# Side-chain changes in a minibinder against a Pythium protein

The target was the mixed lineage kinase domain-containing protein from Pythium oligandrum.

Target sequence: MDLIVDIVMPGAGSAVSILSAIFQLCMEMKEGQETCKRVHARLADILTELQKMEKANRLPPSDSLSRYVEALRSFMEYLIRYKAKPHYLRLLQHSKMMDEVRAMHEEVDMLMKILNLSTTGAMMEWKQQWERDNATQMTNLDKISDNTSGC

Starting binder: NVIRRLRKLRKFGKKQKKILADQKKEAVNDIKDVKRSGGSKAELKRAVDNYKDVLETMKDLILYMKMQLRKILAAA

Computed backbone of the complex, before any changes:
């Protein structure tokens, strides 16, 4: 991989390796796996577009690249913290997890605008899916709470 | 019975408080280590965010304990 972002940002590895770590963390999640995988997919799409820009000798401004890498690191570190929590905390903190997913989708929207990417037509479609995921997550948590009184 | 459930809840709460107290100490030490090593503003922000997450989790433990206590007493 010869993307400049991968070369300039030592210590966290390449954007490719951070995306791989994010995907692995998503696959290990017990709750919210699908909604987090959707954020990963959108972040991976941005890397694909950055690689096209680099091959076309249209290097993005360094501030935009730094913002992308920081979004990757922020999401990866969030997933590490959330995954490490016991079940009762994930139950209590589920709305905060969904808020983080929403914040990440909004950051992806902003990155796409900054990078002038042609896929802007899909920017609002994540909102409908996020609302469905949020409703499904709440229903599952309610089922788990109801089952505890039977013991 | 209510007494057995209350004892189990108290034992759980003590264990969780100890775990979170240790995590708080580790988070403070991580912040100090970032500052000592001359870490970036982004590294420092991430360490501070982890510390804030521990503090919020301590508040959530208290909420969880109150909810469980109410359930036990209501079932009596």
């Amino acid at each position: 991989m010869d993307l400049i972002v991968d070369i300039v940002m030592p210590g966290a590895g390449s954007a490719v390796s951070i995306l791989s770590a994010i995907f692995q963390l998503c696959m290990e999640m017990k709750e919210g796996q699908e909604t987090c995988k959707r954020v990963h997919a959108r972040l991976a799409d941005i890397l694909t577009e950055l690689q096209k820009m680099e091959k076309a000798n249209r290097l993005p401004p360094s501030d935009s690249l730094s913002r992308y890498v920081e979004a990757l690191r922020s999401f990866m570190e969030y997933l590490i913290r959330y995954k490490a929590k016991p079940h009762y905390l994930r139950l209590l903190q589920h709305s905060k997890m969904m808020d983080e997913v929403r914040a990440m989708h909004e950051e992806v929207d902003m990155l796409m605008k900054i990078l002038n990417l042609s896929t802007t037509g899909a920017m609002m479609e994540w909102k409908q899916q996020w609302e469905r995921d949020n409703a499904t997550q709440m229903t599952n948590l309610d089922k788990i709470s109801d089952n505890t009184s039977g013991c | 019975n209510v007494i057995r459930r209350l004892r189990k809840l108290r034992k759980f709460g003590k264990k969780q408080k100890k775990i979170l107290a240790d995590q708080k100490k580790e988070a403070v030490n991580d912040i100090k280590d970032v500052k000592r090593s001359g870490g970036s503003k982004a590294e420092l922000k991430r360490a501070v965010d982890n510390y804030k997450d521990v503090l919020e989790t301590m508040k959530d433990l208290i909420l969880y304990m109150k909810m469980q206590l109410r359930k036990i007493l209501a079932a009596a």

All structures and binding effects here were model predictions, and experiments might show something different.

## The binder's second helix and target Tyr88

The first step was Leu61→Arg, in the binder's second helix, where leucine rested against target Tyr88. This variant was predicted to bind far more loosely than the starting design. It had no reliable docked position, possibly because a long, charged side chain was hard to accommodate beside the aromatic ring. The starting design remained the parent sequence.

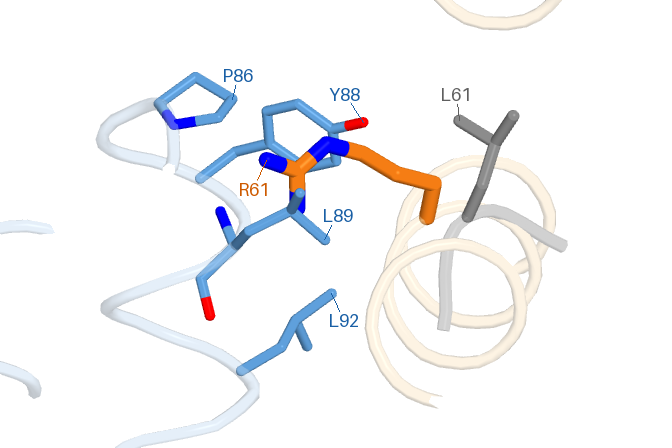
Leu61→Arg overlaid on the parent pose, with the old side chain gray, the new one orange, and target Pro86, Tyr88, Leu89 and Leu92 blue. Here and below, any dashes link polar atoms that lie close in one sampled model; the text goes by what most predictions agree on, which may be fewer bonds.

Lys52→Leu replaced a second-helix lysine that had no lasting contact with the target. After this change, the binder was expected to bind much more loosely. It could not be placed with confidence, which the contacts did not explain, and Lys52 stayed.

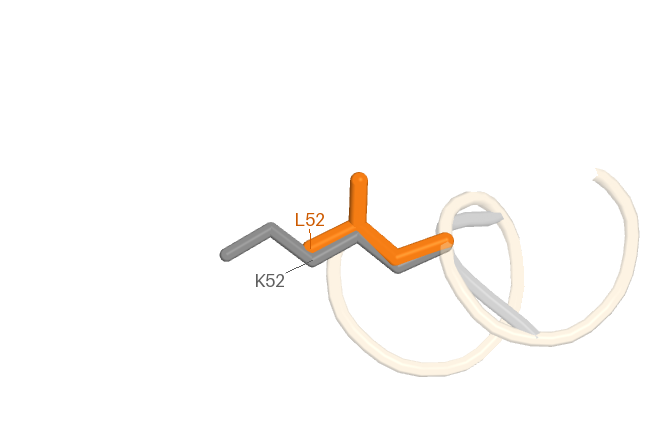
Lys52→Leu overlaid on the parent pose, with no target residue near enough to draw.

Tyr64→Leu altered another binder residue lying against target Tyr88, one turn beyond position 61. When it was introduced into the parent sequence, predicted binding was greatly weakened. No dependable complex emerged, and the change was dropped. Leucine probably could not reproduce the broad contact between two aromatic side chains.

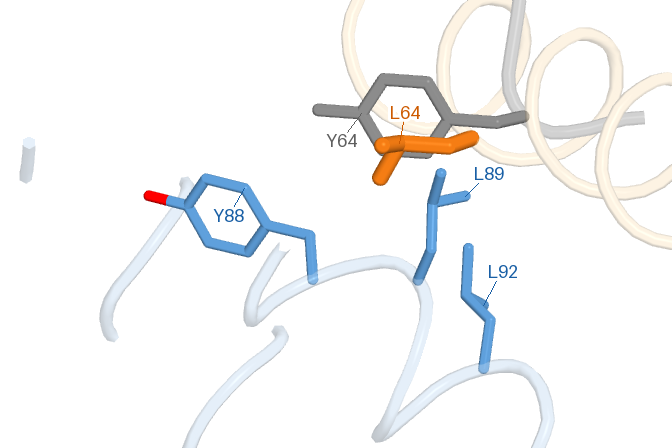
Tyr64→Leu beside target Tyr88, Leu89 and Leu92.

## Around target Leu92, Gln93 and Lys96

Asp60→Ser shortened a binder side chain that hydrogen-bonded to target Gln93. With serine present, modelled binding appeared essentially unaffected. Ser60 kept that bond and sat against target Leu92 and Gln93, suggesting that a polar group mattered more here than a charge. The parent sequence kept aspartate.

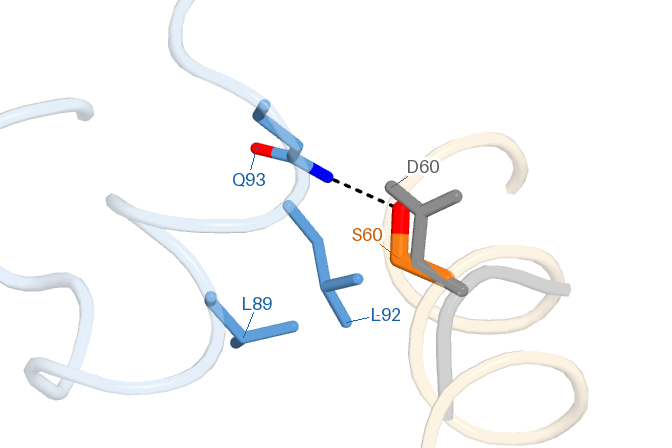
Asp60→Ser with target Leu89, Leu92 and Gln93.

Glu56→Gln neutralized a binder residue that leaned on target Lys96 and formed a salt bridge with it. The computed verdict was worse binding, so glutamate stayed. The variant's placement was uncertain. Since glutamine is nearly the same size, the charge pair probably helped hold this version of the interface together.

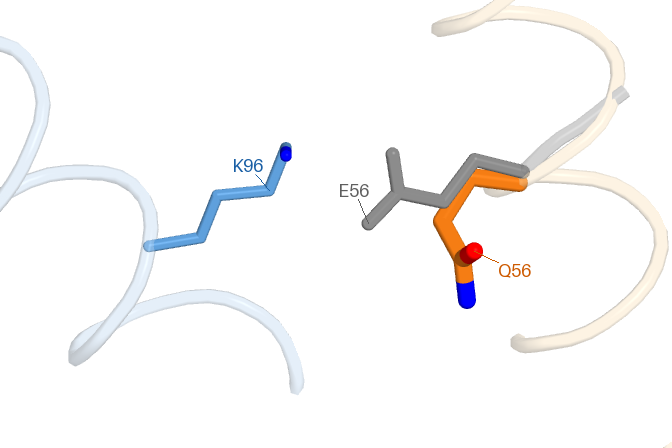
Glu56→Gln near target Lys96.

Leu63→Glu put an acid where the binder only grazed target Leu92. The prediction was a looser hold than the parent sequence had, and the change was discarded. Glu63 found no steady partner, so it may have given up a small hydrophobic contact for nothing in return.

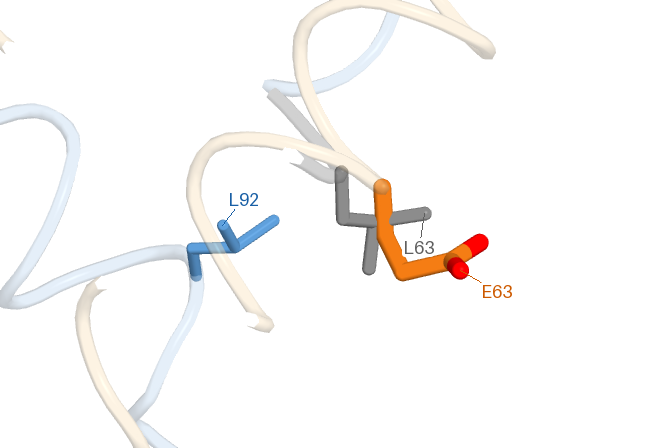
Leu63→Glu near target Leu92.

Asp60→Val returned to the binder's hydrogen-bond partner for target Gln93. After this change, computed binding was far looser, with no convincing docked arrangement. Unlike aspartate and serine, valine has no side-chain group for hydrogen bonding, which likely explained the difference. Asp60 was retained.

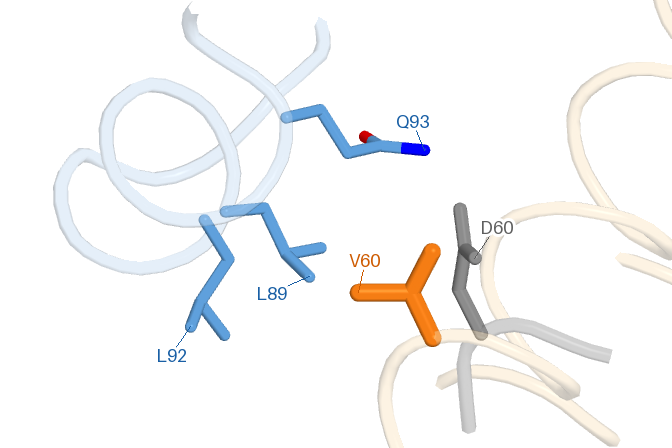
Asp60→Val with target Leu89, Leu92 and Gln93.

Glu56→Ile exchanged the binder's salt bridge to target Lys96 for a branched hydrocarbon. When it entered the parent sequence, predicted binding weakened sharply, and it was not kept. No trustworthy pose was found. Isoleucine removed polarity as well as charge, perhaps explaining why it fared worse than glutamine.

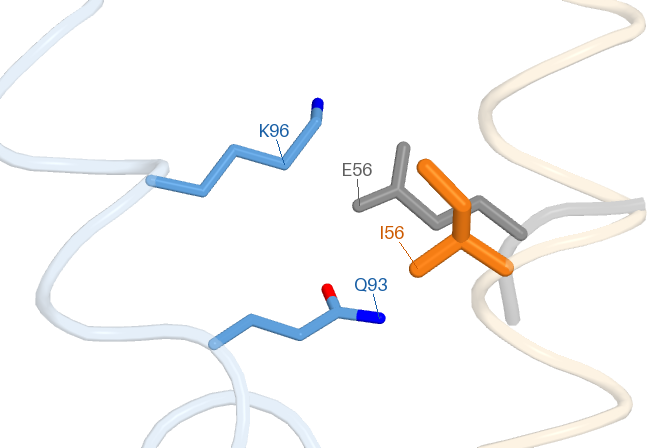
Glu56→Ile near target Gln93 and Lys96.

## Target Tyr88 and the charged stretch from Glu70 to Lys85

Leu61→Ser placed a small polar residue where the binder's leucine met target Tyr88. In its presence, predicted binding appeared greatly enhanced, and this variant became the parent sequence. Ser61 hydrogen-bonded to Tyr88, while binder Asp60 gained a salt bridge to target Lys96. The new bonds may have helped, or removing leucine's branched bulk may have let the helix settle better.

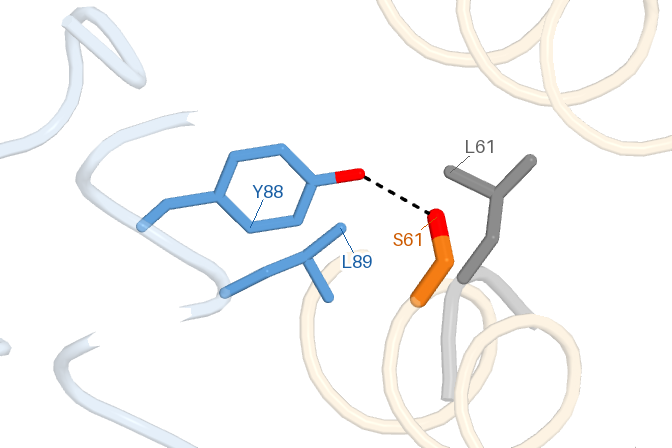
Leu61→Ser beside target Tyr88 and Leu89.

Ala42→Ile enlarged a residue early in the binder's second helix that sat against target Glu70. The modelled verdict was weaker binding, so alanine stayed. Ile42 still touched Glu70 and gained no other partner. A bulky hydrophobic group was probably a poor neighbor for that carboxylate.

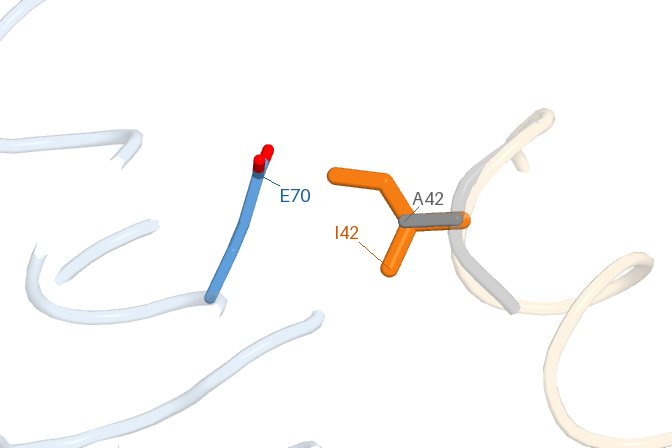
Ala42→Ile beside target Glu70.

Asp53→Ser changed a binder residue that lay against target Arg81 and formed salt bridges with both Arg81 and Lys85. This binder was predicted to hold the target far more loosely and was set aside. Ser53 made no stable contact, binder Asn50 came away from target Arg81, and binder Asp60 lost its bridge to target Lys96. The aspartate seemed to anchor several turns of helix.

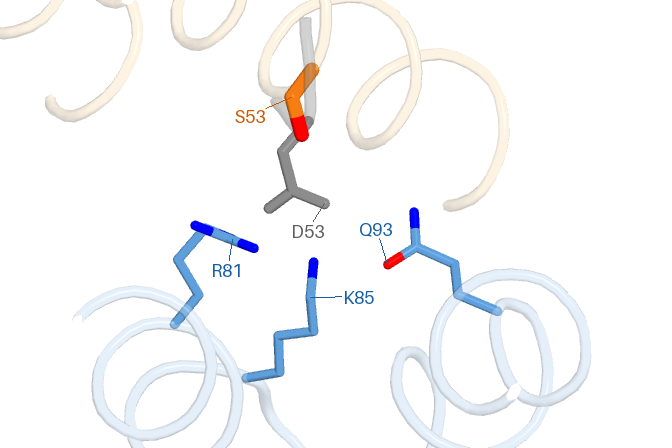
Asp53→Ser with target Arg81, Lys85 and Gln93.

Phe12→Arg moved to the binder's first helix, where phenylalanine pressed against target Tyr88. After this step, binding was expected to be much looser, and Phe12 stayed. The variant lacked a well-defined pose, plausibly because a flexible cation disrupted the aromatic packing around Tyr88.

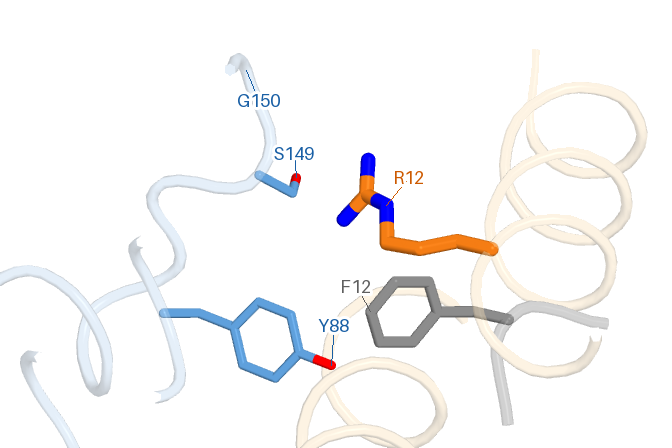
Phe12→Arg near target Tyr88, Ser149 and Gly150.

Thr57→Asp added a charge in the second helix, where threonine hydrogen-bonded to target Lys85 and Gln93 and touched Leu89. When it was introduced, predicted binding improved, making this the new parent sequence with Ser61 carried along. Asp57 preserved the Leu89 contact and the Gln93 bond, and now lay against Lys85 in a salt bridge. Turning a neutral hydrogen bond into a charge pair likely supplied the gain.

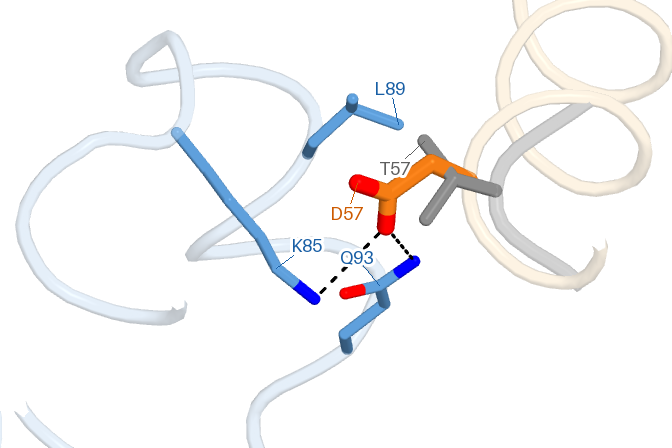
Thr57→Asp with target Lys85, Leu89 and Gln93.

Ala42→Gly removed the binder methyl group that rested on target Glu70. With glycine there, computed binding appeared about the same, and alanine was kept. Gly42 only brushed Glu70, while binder Tyr64 picked up contact with target Leu92. Taken with the isoleucine result, this suggested that position 42 mainly needed to be small.

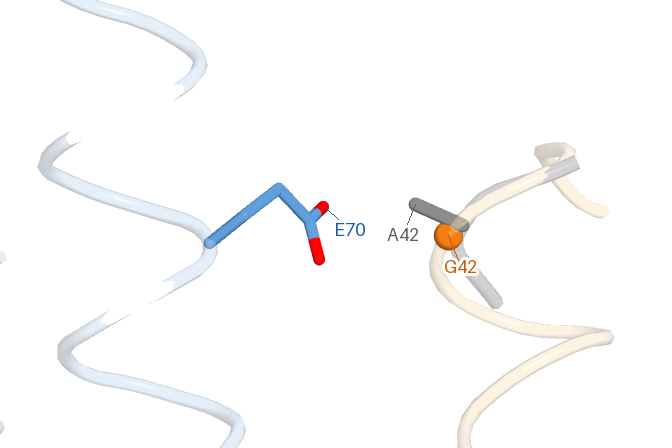
Ala42→Gly beside target Glu70.

## The first helix and the middle of the second

Lys11→Arg swapped one basic residue for another at a first-helix position with no persistent target contact. The predicted verdict was steady binding, and the parent sequence stood. Arg11 found no regular partner either, which probably explained the tolerance, although binder Tyr64 again reached target Leu92.

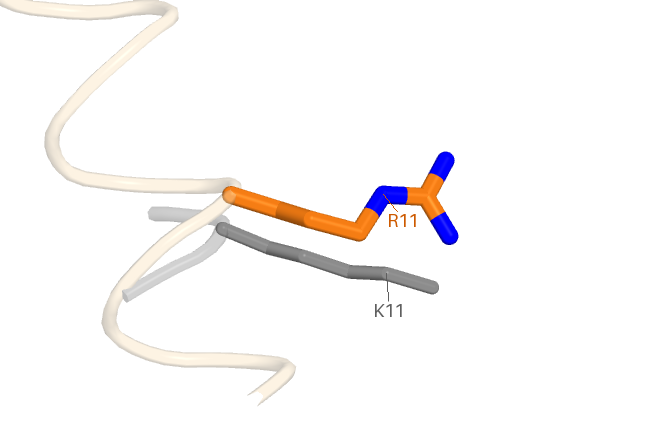
Lys11→Arg, with no target residue close enough to show.

Glu56→Gln came up again, now in a binder carrying Ser61 and Asp57, whose Glu56 only skimmed target Gln93 and Lys96. It was predicted to bind much like the parent sequence and was not adopted. Gln56 made the same faint contacts. The change that had hurt earlier was likely harmless now because position 56 had no salt bridge left to lose.

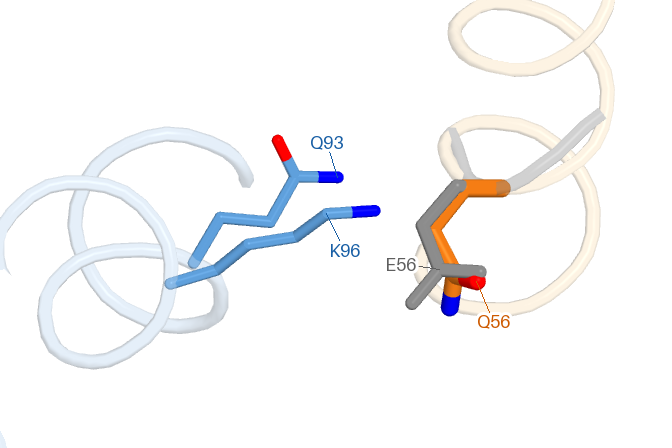
Glu56→Gln near target Gln93 and Lys96.

Asp57→Glu lengthened the binder acid that paired with target Lys85, touched Leu89 and hydrogen-bonded to Gln93. After the change, modelled binding was far looser, so aspartate stayed. Glu57 retained the salt bridge and the Leu89 contact but lost the Gln93 bond, and binder Arg46 lost its hydrogen bond to the backbone of target Gly11. Charge alone seemed insufficient, with one extra methylene probably spoiling the fit.

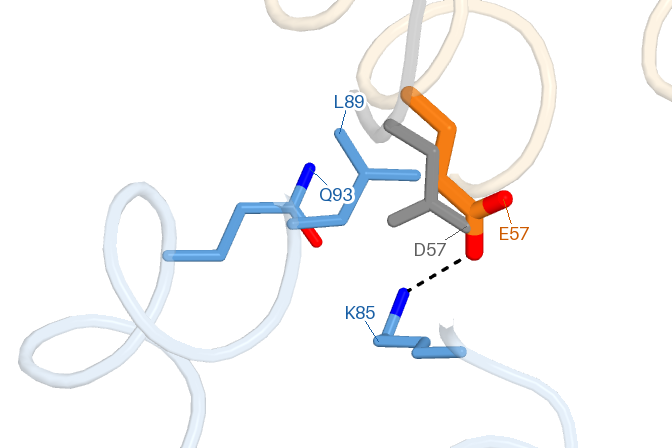
Asp57→Glu with target Lys85, Leu89 and Gln93.

Ser61→Met replaced the binder serine that both touched and hydrogen-bonded to target Tyr88. When methionine went in, predicted binding was left essentially unchanged, and serine was retained. Met61 lay against Tyr88 without the hydrogen bond, and binder Tyr64 gained contact with target Leu92. The bond therefore seemed replaceable, and a flexible, unbranched, neutral chain may have fitted more easily than leucine or arginine had in the starting design.

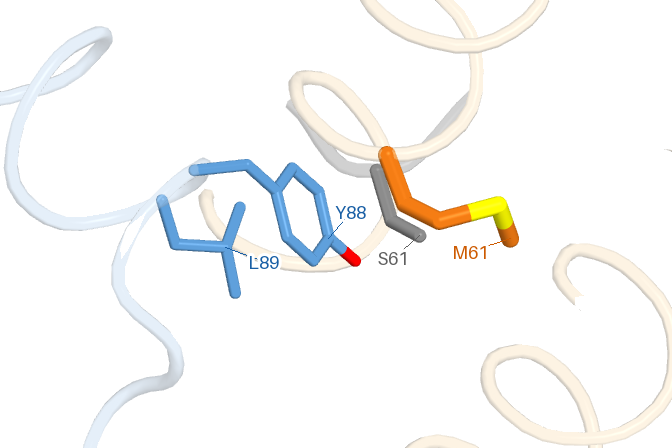
Ser61→Met beside target Tyr88 and Leu89.

Asp57→Gly removed the binder side chain that engaged target Lys85, Leu89 and Gln93. In its presence, computed binding appeared greatly diminished, and the change was rejected. Gly57 scarcely reached Leu89 and Gln93, and the binder shifted. Its Asp53 traded a salt bridge with target Arg81 for one with Lys96, while its Arg46 lost the bond to target Gly11. Asp57 had probably helped fix the helix's position, and glycine may also have loosened the helix itself.

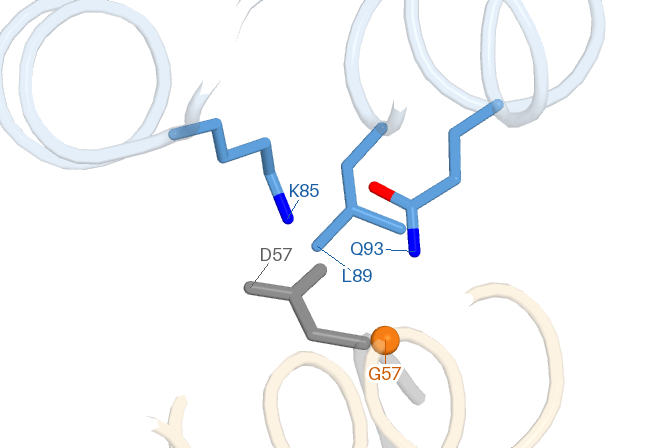
Asp57→Gly with target Lys85, Leu89 and Gln93.

## The whole interface

The best design carried Leu61→Ser and Thr57→Asp. It was predicted to bind far better than the starting design, with a confidently modelled interface.

Final binder: NVIRRLRKLRKFGKKQKKILADQKKEAVNDIKDVKRSGGSKAELKRAVDNYKDVLEDMKDSILYMKMQLRKILAAA

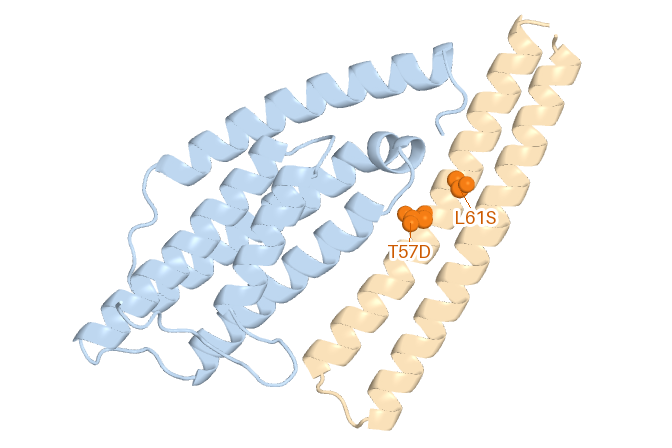
The final complex, with the target pale blue, the binder pale orange, and the side chains from Leu61→Ser and Thr57→Asp as orange spheres.

The predictions favored short acids at binder positions 53 and 57, with Asp53 bridging target Arg81 and Lys85, and Asp57 linking target Lys85 to Gln93. Around target Tyr88, they favored the binder's aromatic Phe12 and Tyr64, plus serine or methionine at 61. Binder position 60 did best with a hydrogen-bond partner for target Gln93, and position 42 with a small residue. Binder Arg46 formed salt bridges with target Glu70 and Glu77 in the model, but was never varied.

On the binder, the predictions argued against arginine at 12 or 61, leucine at 64, branched hydrophobic residues at 42, 56 or 60, removing either central acid, and lengthening Asp57. They also favored keeping Lys52 and Leu63 despite little or no target contact, whereas the charge on Glu56 seemed to matter only while it paired with target Lys96.